# Mutating a minibinder against an ApeI dehydratase-like domain-containing protein

Target, a Cellvibrio protein or possibly one domain of it: MNSSERLAQLRNQFSSTHWPRIDALHCREQQCVIDLFIGSDMHWLEGHFPQQPVVAGVVQTHWAGELAKYLFATGDECIRIDNLKFQQVILPGQSLQLTLDYSTGTTTAVKFRYSRDDTLFSEGKLVFNPPAASSDL

Starting binder, 64 residues: SNLEKVVRIRIEVEDEDGEESVQEVDVPRDEFFEFMIKAEKQMIEHGIKLPDLIADYSKEKEVN

The site had two parts. The binder's helix lay across a mostly nonpolar patch that included target W44, F49, V58, V59 and H62. Its third strand and the following loop ran alongside target I79 to F86, pairing backbone to backbone.

All structures and effects were computed, and none was measured in an experiment. Each design was made by mutating the reference, the best binder up to that point, and was compared with it.

## Design 1: D52N and I54T

Judged against the starting binder, the D52N and I54T variant's predicted hold on the target was firmer. D52 had rested against target K85, whereas N52 only grazed target L84. T54 kept the isoleucine's contact with target R80, and in the binder's helix, E40 gained a hydrogen bond to the backbone of target V58. These contacts did not reveal which mutation mattered. Both entered the reference.

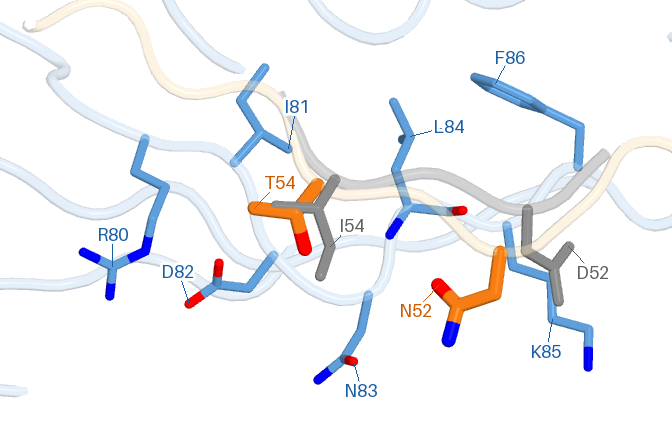
D52N and I54T beside target R80 through F86, with old side chains in gray, new ones in orange and target residues in blue. In every panel, a dashed line is a polar contact in that particular model; only those that persist from model to model count as bonds in the text.

## Design 2: L53R and D56E

Against the reference, L53R with D56E was predicted to lose heavily on binding. L53 had met target L84 through both backbone pairing and packing, and D56 had leaned on target R80. The variant could not be placed reliably on the target. Putting a charge beside the target's leucine seemed a harsher change than lengthening an acid, though this design did not separate them. Neither was kept.

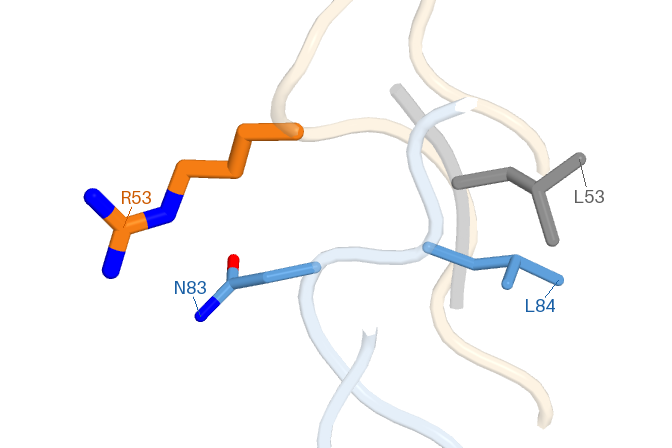
L53R near target N83 and L84, with the variant overlaid on the reference pose.

## Design 3: F33P and T54R

Per the model, binding after F33P and T54R moved sharply downward. F33 had nestled against target V58, V59 and H62, and T54 against target R80, but no dependable complex remained. Proline removed the aromatic ring and may have distorted the helix, while the new arginine may have repelled target R80. The reference stood.

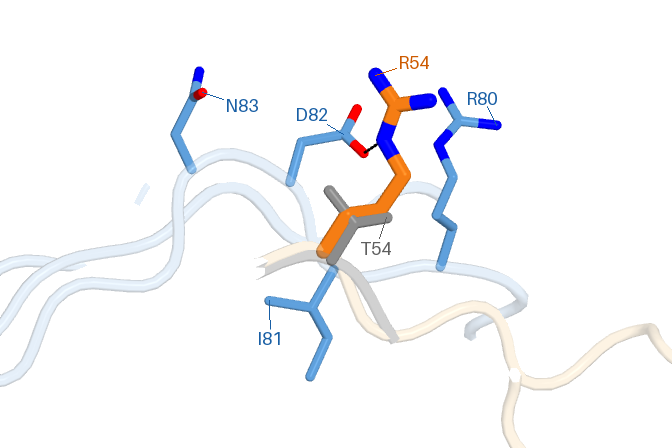
T54R beside target R80, I81, D82 and N83.

## Design 4: N52D

The N52D variant's predicted hold was far looser than the reference's, and its position on the target became uncertain. This reversal showed that asparagine was preferred to aspartate in this background, with T54 present. Since N52 had only brushed target L84, the contacts did not explain so large a loss. N52 stayed.

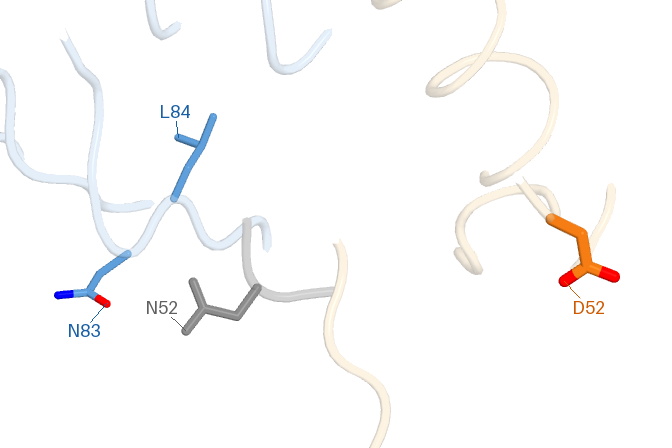
N52D near target N83 and L84, overlaid on the reference pose.

## Design 5: Y57D

Y57D was expected to lose to the reference by a wide margin. Y57 had made a backbone hydrogen bond with target I79 and lain against target I79 and I81. With aspartate, no convincing bound arrangement emerged. A short, charged side chain probably could not cover those isoleucines, and would be costly to draw out of water. The mutation was dropped.

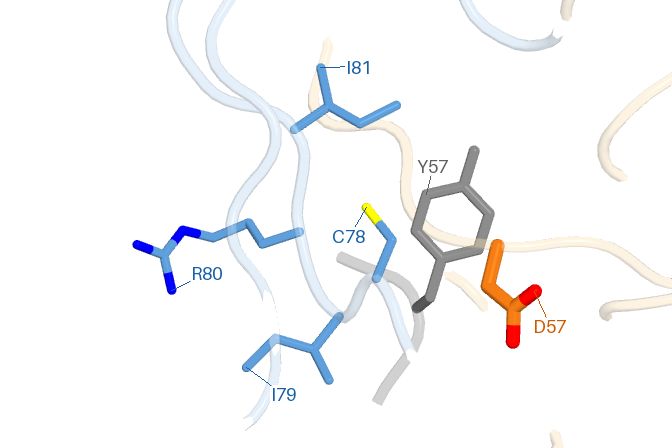
Y57D near target C78, I79, R80 and I81, overlaid on the reference pose.

## Design 6: L53K

Modelled binding after L53K fell far below that of the reference. Leucine had paired with and rested on target L84, while the lysine variant had no trustworthy placement. Here the loss belonged to position 53 alone. Together with design 2, it suggested that this spot suited a nonpolar side chain and tolerated a long, positive one poorly. L53 was retained.

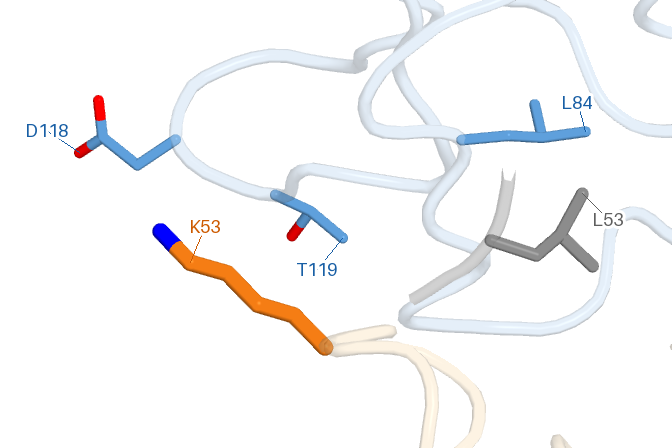
L53K with target L84, D118 and T119, overlaid on the reference pose.

## Design 7: M36L

Judged against the reference, the M36L variant's computed hold was much looser. M36 had pressed on target V58, and with leucine the binding arrangement was unresolved. Both residues are hydrophobic and similar in size, so shape was the likelier cause: a flexible, unbranched methionine can fit where a forked leucine cannot. M36 remained.

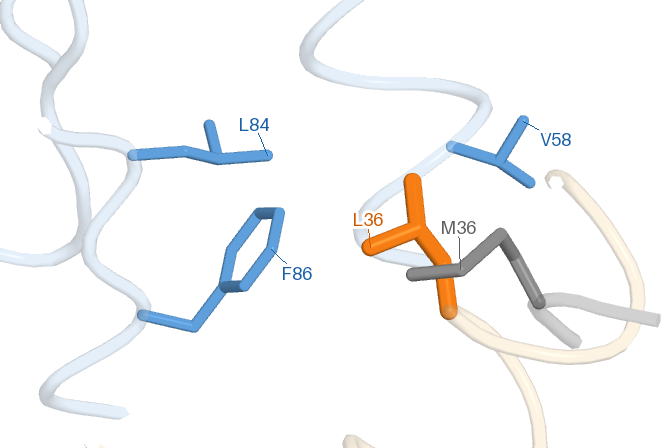
M36L among target V58, L84 and F86.

## Design 8: F33H

Against the reference, F33H likely lost on predicted binding. Where phenylalanine had reached target V58, V59 and H62, histidine kept only V58. Binder E40 also lost its hydrogen bond to the target V58 backbone, although binder T54 picked up a contact with target D82. The smaller, more polar ring presumably covered the patch less well, and it was not adopted.

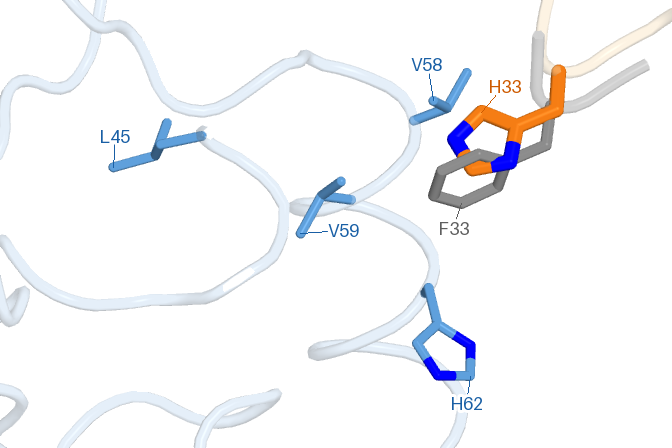
F33H beside target L45, V58, V59 and H62.

## Design 9: F33L and I44K

Per the model, binding after F33L and I44K dropped steeply, leaving no reliable complex to inspect. Leucine replaced the ring that had covered target V58, V59 and H62. Lysine brought a charge to where I44 had lightly touched target F49, V54 and V89, all nonpolar. Either change could have spoiled the helix's fit, and both were discarded.

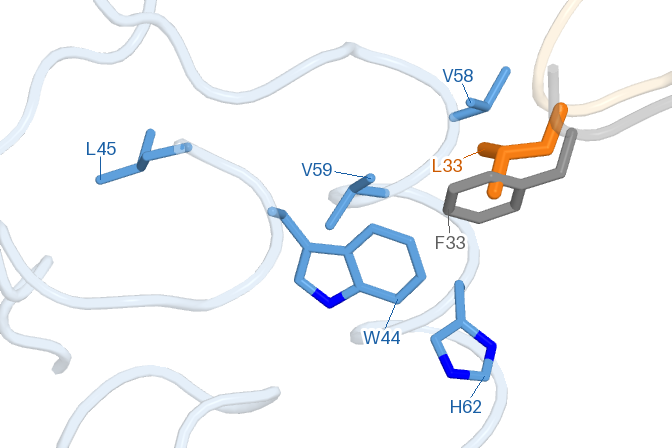
F33L beside target W44, L45, V58, V59 and H62.

## Design 10: A55S and D56N

With A55S and D56N, the predicted grip was far weaker than the reference's. A55 had paired with the backbone of target I81, and D56 had contacted target R80; the variant's contacts were too uncertain to read. Serine may have put a hydroxyl in nonpolar surroundings, or asparagine may have given up an attraction to the target's arginine. Neither went forward.

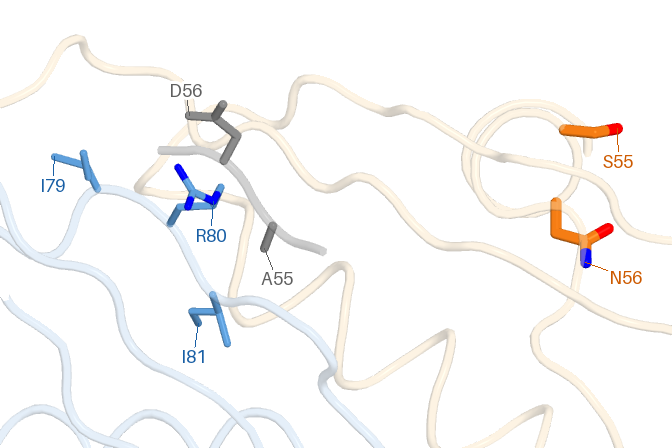
A55S and D56N near target I79, R80 and I81, overlaid on the reference pose.

## Design 11: Y57F

Y57F was predicted to beat the reference on binding. Like tyrosine, F57 made a backbone hydrogen bond with target I79 and lay against target I79 and I81. Nearby, binder A55 now packed against target I81 as well. Removing the hydroxyl while keeping the ring plausibly gave a better match to this hydrophobic surface. F57 joined N52 and T54 in the reference.

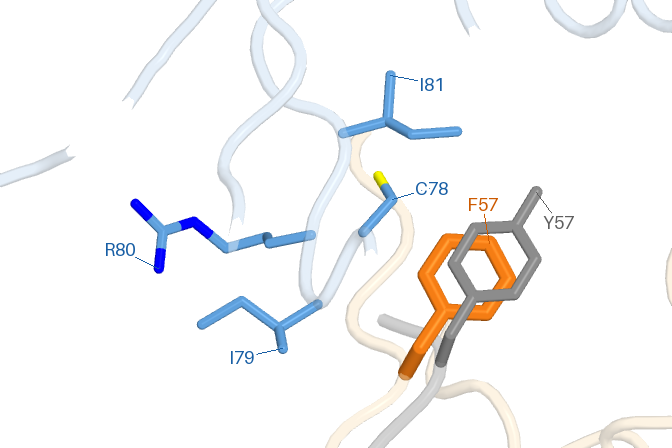
Y57F beside target C78, I79, R80 and I81.

## Design 12: P51L and S58T

Computed binding after P51L and S58T moved strongly upward. S58 had only skimmed target I79, whereas T58, with its extra methyl group, settled against it. P51 had grazed target L84, and L51 made similarly light contact with target L84 and K85.

The changes spread further. Binder F32 reached target I81, binder E40 reached target F86, and binder L53 gained a backbone hydrogen bond with target N83, while binder N52 eased away from target K85. Proline restricts the backbone and lacks an amide hydrogen, so replacing it may have let the strand pair more fully. Neither mutation was tested alone, and both entered the reference.

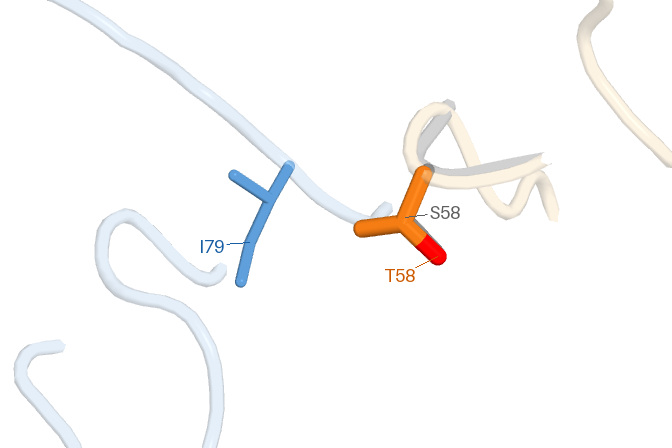
S58T next to target I79.

## Design 13: G47K and N52D

Judged against the reference, the G47K and N52D variant's predicted hold was neither firmer nor looser. Binder position 47 had no lasting target contact before or after. N52 had brushed target N83, L84 and K85, while D52 hydrogen-bonded to target N83, including its backbone. The contrast with design 4 suggested that the cost of aspartate depended on context, perhaps the neighboring L51 or the added K47. The reference was unchanged.

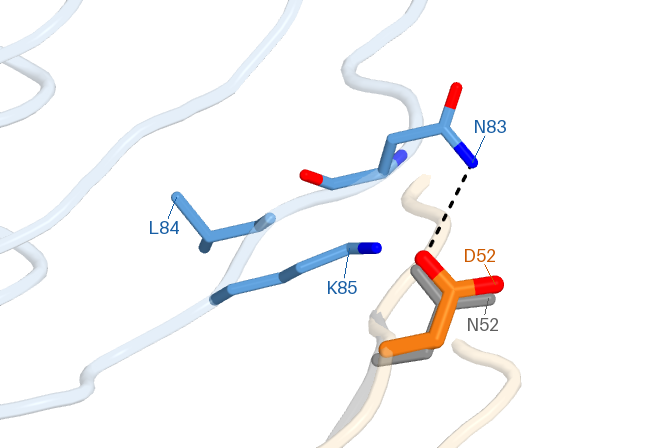
N52D beside target N83, L84 and K85.

## Design 14: K38E

Against the reference, K38E likely tied on modelled binding. Neither lysine nor glutamate at this helix position engaged the target consistently, which probably explained why even a charge reversal made little difference. K38 was kept.

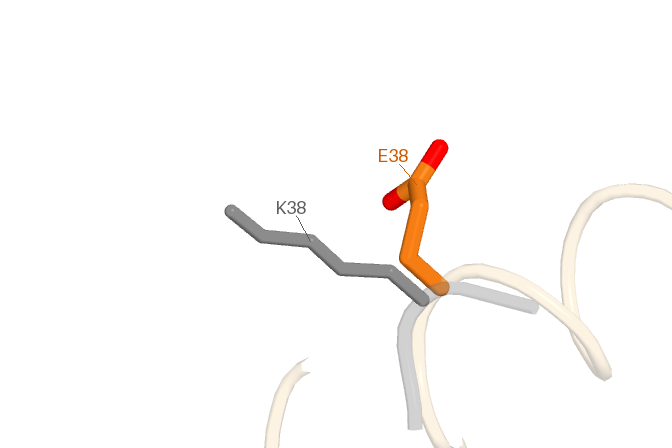
K38E, with no target residue near enough to be drawn.

## Design 15: E40N and N52Y

Per the model, binding after E40N and N52Y moved far downward. E40 had touched target A56, G57 and F86 and hydrogen-bonded to the backbone of target G57 and V58. N40 retained only the G57 bond and the F86 contact. Y52, like N52, made only glancing contact.

Glutamate's reach and charge suit it to accepting hydrogen bonds from backbone amides, so the shorter, neutral asparagine was a plausible cause. A cost from tyrosine could not be excluded, and both were set aside.

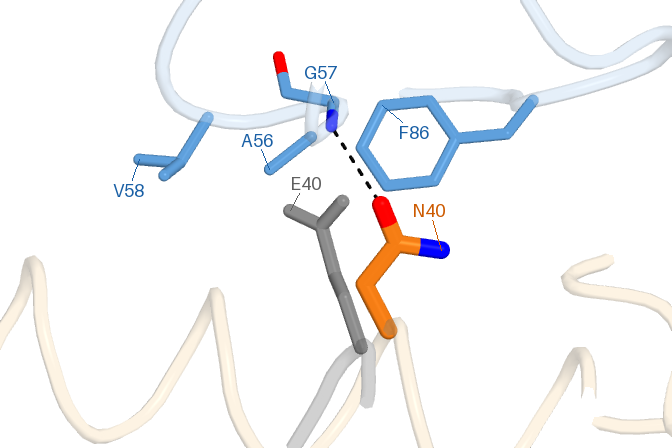
E40N among target A56, G57, V58 and F86.

## Design 16: T54I and A55F

The T54I and A55F variant was expected to hold the target more loosely than the reference did. I54, like T54, skimmed target R80 through N83. F55 kept alanine's pairing and packing with target I81 and also reached target L84, while binder F57 gained target C78.

However, binder F32 lost target I81, binder E40 lost target F86, and binder L53 lost its backbone bond with target N83. The bulky ring may have wedged the surfaces apart, although its effect was not isolated. Neither mutation was kept.

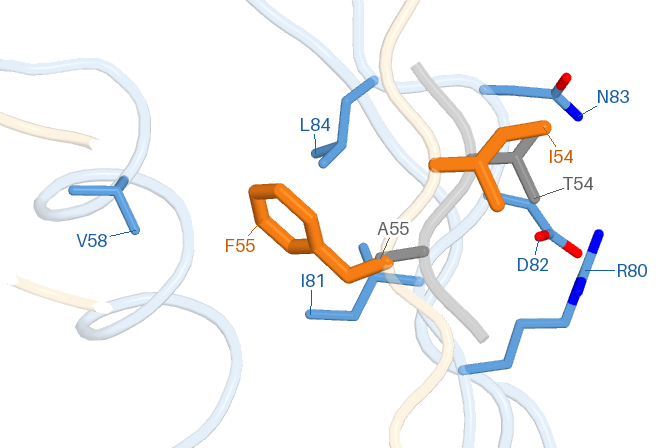
T54I and A55F with target V58 and R80 through L84.

## Design 17: F57Y

Against the reference, F57Y was predicted to lose on binding. Tyrosine preserved the backbone bond with target I79 and the packing against target I79 and I81, but lacked the contact that F57 by now made with target R80. The result agreed with design 11, again suggesting that the hydroxyl was a poor match here. F57 stayed.

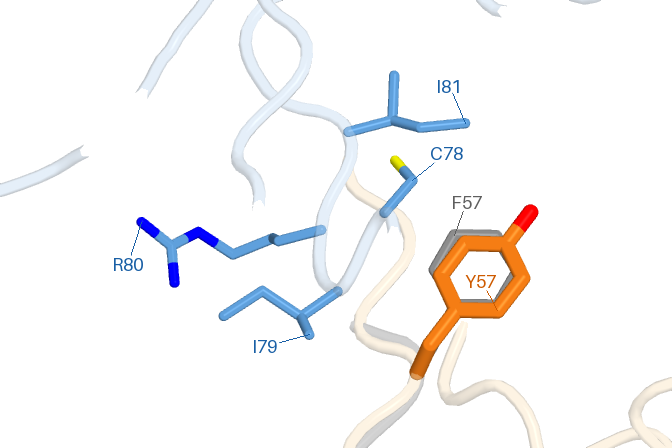
F57Y beside target C78, I79, R80 and I81.

## The final design

Design 12 was the best overall, carrying P51L, D52N, I54T, Y57F and S58T. Its predicted binding was far better than the starting binder's, and its interface was modelled with confidence.

Final sequence: SNLEKVVRIRIEVEDEDGEESVQEVDVPRDEFFEFMIKAEKQMIEHGIKLLNLTADFTKEKEVN

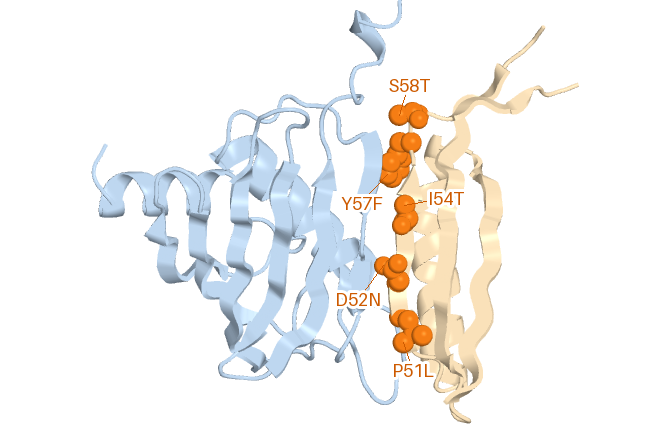
The whole final complex, with the target in pale blue, the binder in pale orange and side chains that differ from the start as orange spheres.

## What this target wanted from a binder

On the binder's helix, the predictions favored a nonpolar aromatic ring at 33, with phenylalanine covering target W44, V58, V59 and H62. They favored flexible methionine at 36 against target V58 and F86 and, on evidence from a paired mutation, glutamate at 40 to reach the backbone of target G57 and V58. Binder F32 and I37 added packing around target V58, while binder K41, I44 and E45 met target F49.

Along the strand and loop, they favored backbone pairing from binder positions 53, 55 and 57, supported by nonpolar side chains: leucine at 53, probably a small alanine at 55, and phenylalanine at 57. Binder L50 covered target F86, and binder L51 and T58 were favored together. Asparagine was the safer choice at 52, where aspartate's effect varied with context, while position 38 tolerated either charge.

The predictions argued against positive charge at 53, aspartate or tyrosine at 57, histidine at 33 and leucine at 36. Proline or leucine at 33, asparagine at 40, lysine at 44, arginine at 54, and serine or phenylalanine at 55 also looked risky, though each was tried only alongside another mutation.